Interviewer: The target is cystatin-A-like isoform X1 from Dysidea avara, or possibly one domain of it: MSGMSATAYGAWSEPKPATAETQDIAEKVKKAALEILKQEVFIEYKAIEYQDQVVAGMNFKIKVQTTPMVMIRDVGYAGIIQLDVYRNLQFEFNLTDATNLAQQPL

The starting binder is a nanobody: QVQLVESGGGLVQAGGSLRLSCAASGITSSIIFMGWYRQAPGKERELVAGIIIGDGSTYYADSVKGRFTISRDNAKNTVYLQMNSLKPEDTAVYYCAALDRRRLLGGYWGQGTQVTVSS

The two are predicted to dock like this:
Amino acid sequence: MSGMSATAYGAWSEPKPATAETQDIAEKVKKAALEILKQEVFIEYKAIEYQDQVVAGMNFKIKVQTTPMVMIRDVGYAGIIQLDVYRNLQFEFNLTDATNLAQQPL
Amino acid sequence: QVQLVESGGGLVQAGGSLRLSCAASGITSSIIFMGWYRQAPGKERELVAGIIIGDGSTYYADSVKGRFTISRDNAKNTVYLQMNSLKPEDTAVYYCAALDRRRLLGGYWGQGTQVTVSS
């Protein structure tokens, strides 16, 4: 239940360039994103793009460029992850999901 | 530059009524929500009532449903909170807020107006 929007009222925006505020939101949910994605740390963690949706609050989809420290078979990957974030009307931010969208070898 | 000015607070006996007003200036098309929040001593600020600007949907905290009514006068950029059947528990500073789609980390806030409900 935590962090889930109960009702969607608006359409998703077109993708927009990330801003300093987008990065701040991504930082607020970074610990939760590490837990979902089973990573210990991101060396690089830069928001590049987002979409928003007006609800009772705001939903965000934030694309984050990452460089994880964890090696898979001795290969490090740079990638794009998506953060699904809900900001309620109390200005509390909750990560509702984190997913890998793309990976490239370092 | 959104500016919000609250008025209408005061002292009232339990069971009484008050009407709060929030005069807004600098409102742009990116404002998506206007509403009232309150903060009692020793408690965190909570949403009381609000209006989604795009579709006019209203929201109320469970503690005020049936007693409080939010409304908006678009011509005057003013939001009202009609507060009926007031209880001592409603005692708080009431803040008007406006949420801007372009301002992701916070909204615009008024200075607050005190509401005190005596038993």

With residues numbered sequentially along each chain, how does it sit?

Designer: The structures and binding effects are all predictions and may be mistaken. CDR3 makes much of the contact. Its L104 and L105 lie against the target helix around E21 and I25, R101 pairs with target D52, and L99 rests on target F91. The binder's F33, Y37 and L47 gather around target loop residue L89, while its I32 meets target V54 and M58.

Interviewer: What does R103->H do in CDR3?

Designer: It ranks worse than the starting design. Arginine only grazes target E21 and R87, yet with histidine the binding pose becomes uncertain. Histidine is shorter and mostly neutral, so it may lose an attraction to E21.

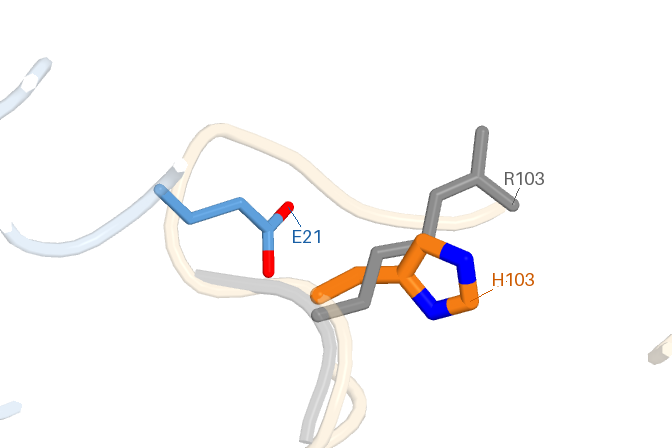
R103->H near target E21, with the old side chain gray, the new one orange and target residues blue. Dashes in these pictures mark polar contacts in a single prediction; the text goes by what most predictions agree on, which may be fewer bonds.

Interviewer: And L105->M, also in CDR3?

Designer: That is expected to hurt a great deal. Leucine nestles against target E21, D24, I25 and F93, whereas the methionine variant has no reliable placement. Both are hydrophobic, so leucine's branched shape may matter.

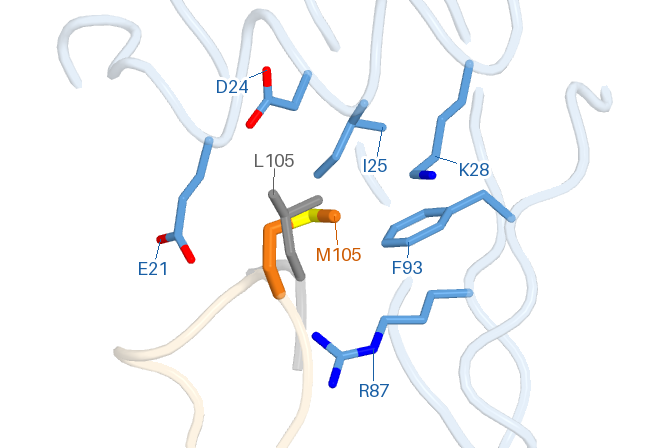
L105->M with target E21, D24, I25, K28, R87 and F93.

Interviewer: What about G107->P, further along that loop?

Designer: It ranks better and becomes the incumbent. Glycine hardly reaches target F91, but proline sits against the aromatic ring, although binder I32 loses its contact with target M58. Proline adds nonpolar surface and restricts the backbone, and either could explain the gain.

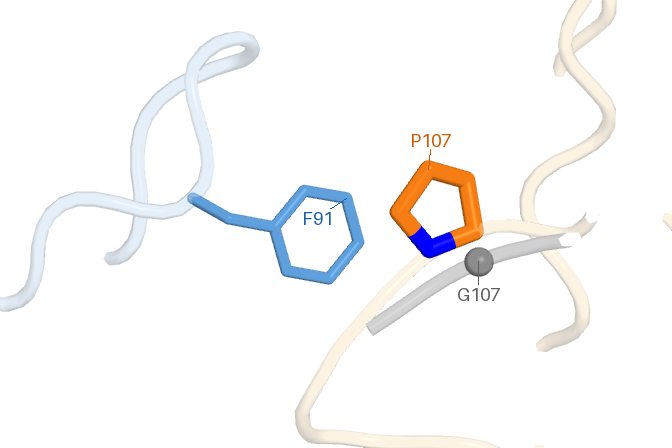
G107->P beside target F91.

Interviewer: With P107 in place, how does R103->S fare?

Designer: Far worse than the incumbent. Serine keeps the faint contacts with target E21 and R87 and loses only a glancing one with F91. That hardly explains the drop, though the missing positive charge might.

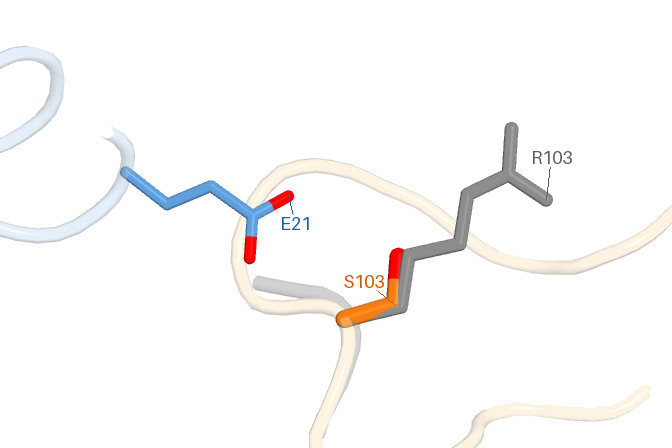
R103->S near target E21.

Interviewer: What happens with L105->Y?

Designer: It ranks far worse. Leucine's fit against target E21, D24 and I25 gives way to an uncertain pose. A rigid ring with a hydroxyl may be hard to accommodate on this helix face.

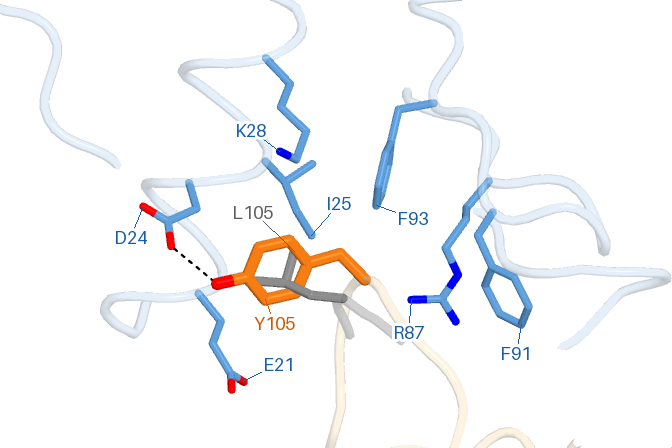
L105->Y with target E21, D24, I25, K28, R87, F91 and F93.

Interviewer: And P107->L?

Designer: This mutation is expected to hurt badly. Proline rests on target F91, while leucine leaves the binder without a dependable pose. Leucine is nonpolar too, which suggests that proline's compactness or backbone constraint counts.

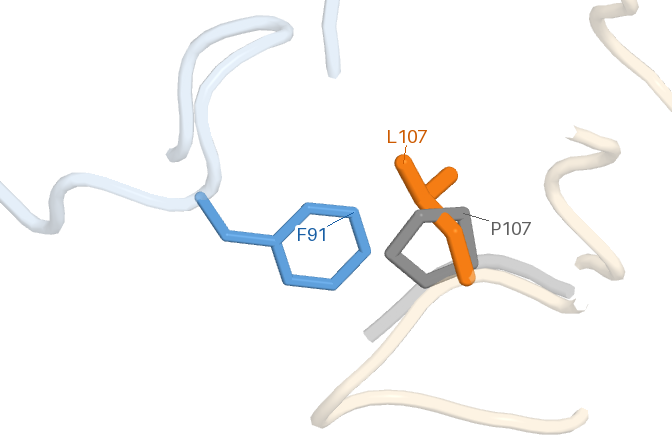
P107->L beside target F91.

Interviewer: How about L105->G?

Designer: It ranks far below the incumbent. Glycine removes the side chain that covers target E21, D24 and I25, and no clear pose emerges. It may also loosen the loop.

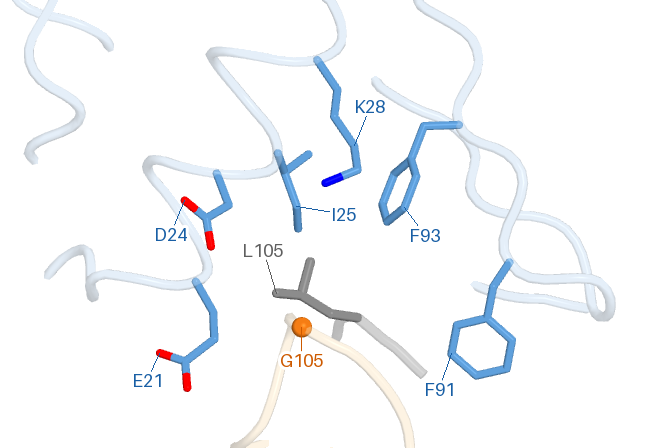
L105->G with target E21, D24, I25, K28, F91 and F93.

Interviewer: And L105->W at the same position?

Designer: Much worse as well. The binder can no longer be placed with any certainty. Tryptophan's double ring is probably a poor match for the spot leucine occupies beside target I25.

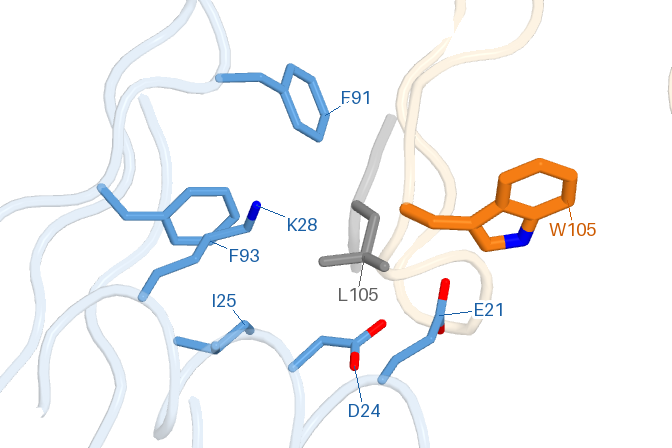
L105->W laid onto the earlier design's pose, with target E21, D24, I25, K28, F91 and F93.

Interviewer: What does R102->I do in CDR3?

Designer: It is expected to hurt substantially. Both side chains only skim target E21, so the contacts don't account for it. Losing a positive charge or altering the loop's shape are possibilities.

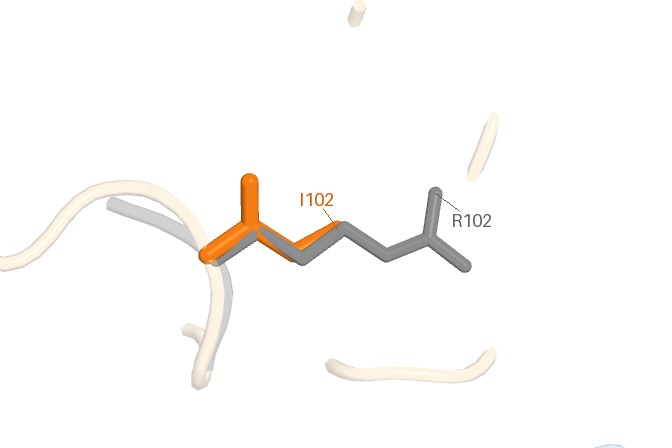
R102->I, with no target residue close enough to be drawn.

Interviewer: What about L105->F?

Designer: That variant ranks far worse. Leucine's contacts with the target helix are replaced by an unreliable pose. Phenylalanine lacks tyrosine's hydroxyl, so that group alone seems unable to explain the trouble with rings here.

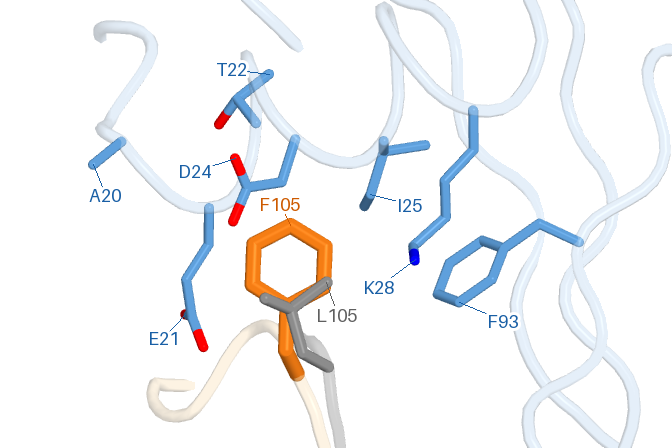
L105->F laid onto the earlier design's pose, with target A20, E21, T22, D24, I25, K28 and F93.

Interviewer: And its neighbor, with L104->V?

Designer: It is expected to hurt severely. Leucine lies among target E21, I25, Y50 and F60, between helix and sheet, with backbone hydrogen bonds to E21 and R87. With valine the pose is in doubt. Being shorter and branched nearer the backbone, it probably fills that hollow poorly.

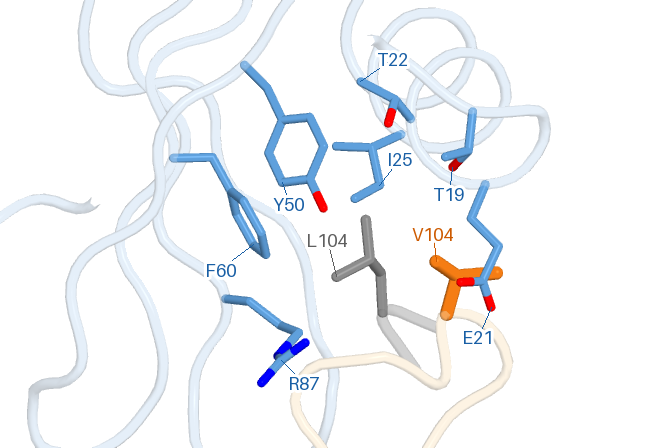
L104->V laid onto the earlier design's pose, with target T19, E21, T22, I25, Y50, F60 and R87.

Interviewer: How does L105->R fare?

Designer: It ranks far worse. Arginine could in principle pair with target E21 or D24, both of which leucine touches, but no trustworthy pose appears. Taken together, the variants here suggest that leucine's particular shape matters more than the nearby charges.

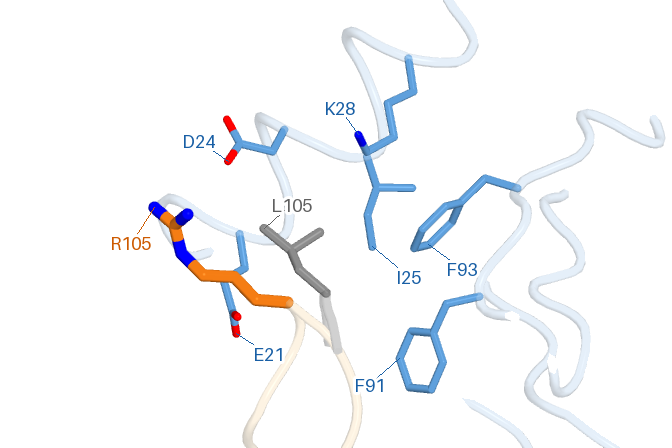
L105->R laid onto the earlier design's pose, with target E21, D24, I25, K28, F91 and F93.

Interviewer: What about P107->I?

Designer: Far worse than the incumbent. Isoleucine still leans on target F91, and binder I32 even regains target M58, so the contacts don't explain it. As with leucine, the cost may lie in giving up proline's hold on the backbone.

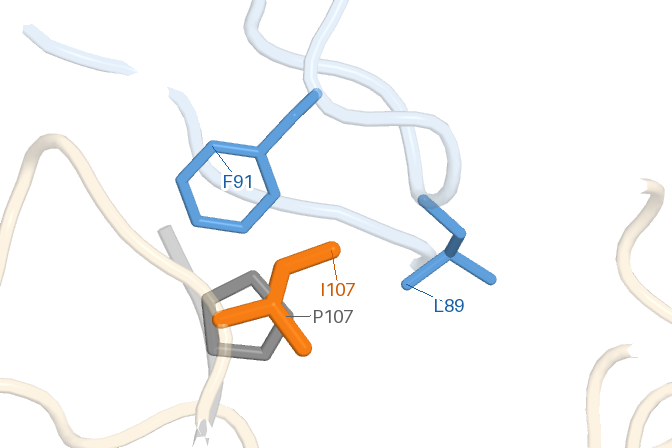
P107->I with target L89 and F91.

Interviewer: What does R101->L do in CDR3?

Designer: It is expected to hurt greatly. Arginine lies along target D52, forming a salt bridge and a hydrogen bond to its backbone, despite the like charge of target K16 nearby. Leucine can form neither with its side chain, which may be why the pose turns uncertain.

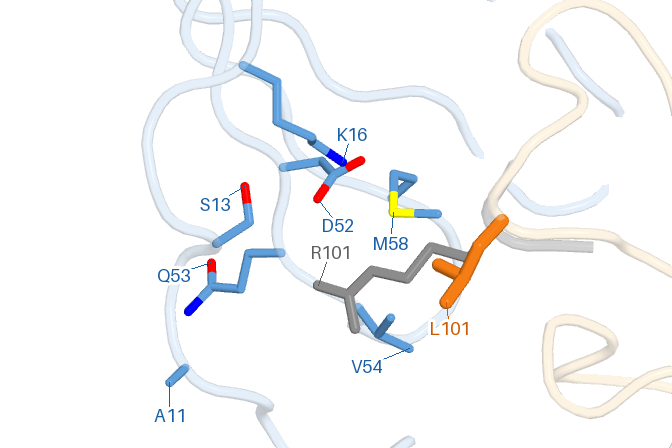
R101->L with target A11, S13, K16, D52, Q53, V54 and M58.

Interviewer: And R101->Y?

Designer: That also ranks far worse, with no convincing pose. Tyrosine can donate a hydrogen bond but cannot replace the salt bridge. The pairing with target D52 seems to outweigh any repulsion from K16.

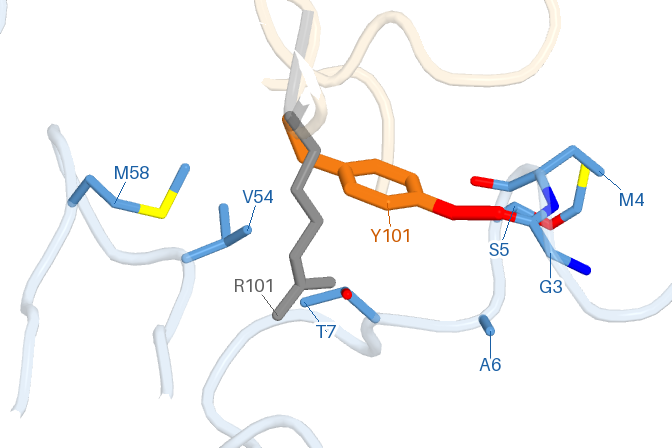
R101->Y with target G3, M4, S5, A6, T7, V54 and M58.

Interviewer: Over in CDR1, what about F33->L?

Designer: It ranks better and is the new incumbent, keeping P107. Phenylalanine presses against target L89, whereas leucine only brushes it, and binder L105 now reaches target F93. A smaller side chain may let the binder settle more comfortably, though the contacts don't establish that.

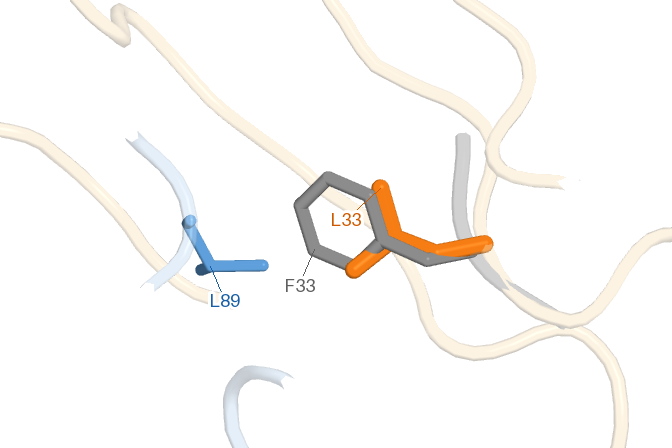
F33->L beside target L89.

Interviewer: And D55->N in CDR2?

Designer: It ranks about the same, so the incumbent stays. Aspartate rests against target Y9, and asparagine makes only a passing contact. Neither that contact nor the negative charge appears to matter much.

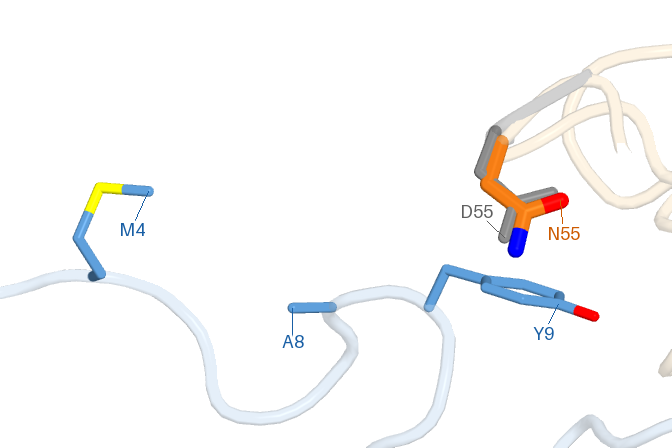
D55->N with target M4, A8 and Y9.

Interviewer: What happens with R103->K?

Designer: It is expected to make little difference, and arginine stays. Lysine keeps the same light contacts with target E21, R87 and F91. Set beside histidine and serine, this suggests the position needs a long, positive side chain, perhaps because E21 is near.

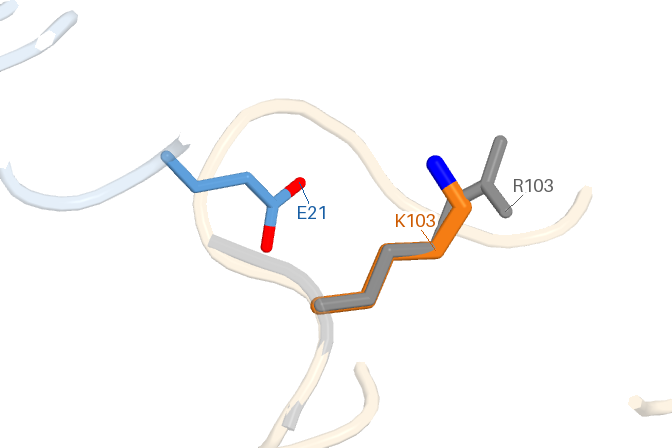
R103->K near target E21.

Interviewer: How about L99->D in CDR3?

Designer: It is expected to help and becomes the incumbent. Aspartate keeps leucine's contact with target F91 and adds a salt bridge to target R87, a plausible source of the gain. Elsewhere, binder I32 recovers target M58, Y37 meets F91 and Y59 meets L89, while L105 loses F93.

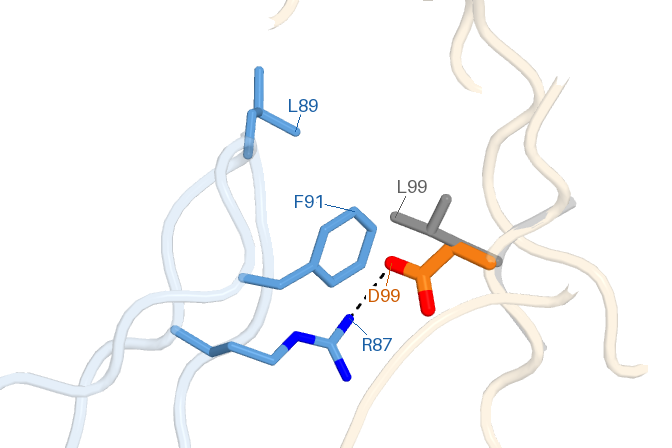
L99->D with target R87, L89 and F91.

Interviewer: Which design comes out on top?

Designer: The one carrying F33->L/L99->D/G107->P. It ranks far better than the start, and its interface is predicted with confidence.

Its sequence is: QVQLVESGGGLVQAGGSLRLSCAASGITSSIILMGWYRQAPGKERELVAGIIIGDGSTYYADSVKGRFTISRDNAKNTVYLQMNSLKPEDTAVYYCAADDRRRLLGPYWGQGTQVTVSS

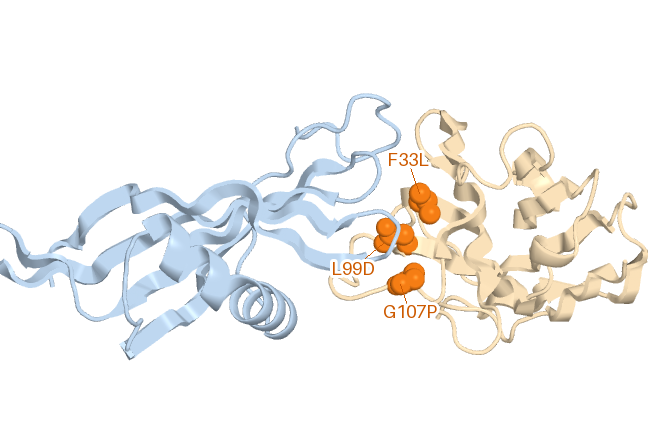
The whole final complex, with the target pale blue, the binder pale orange and the side chains that differ from the start as orange spheres.

Interviewer: So what does this target want from a binder?

Designer: The predictions favor a CDR3 with leucine at 104, in the hollow lined by target I25, Y50 and F60, and leucine at 105 against the helix. They favor two charge pairs, binder R101 with target D52 and binder D99 with target R87, along with proline at 107 against target F91. Binder Y37, L47 and Y59 surround target L89, and beside it leucine suits position 33 better than phenylalanine. Position 103 takes arginine or lysine, position 102 prefers arginine to isoleucine, and position 55 accepts aspartate or asparagine.

They argue against shortening L104, replacing L105 even with similar hydrophobic residues, exchanging P107 for a branched side chain, or removing the positive charges at 101 through 103, even where direct contact looks slight.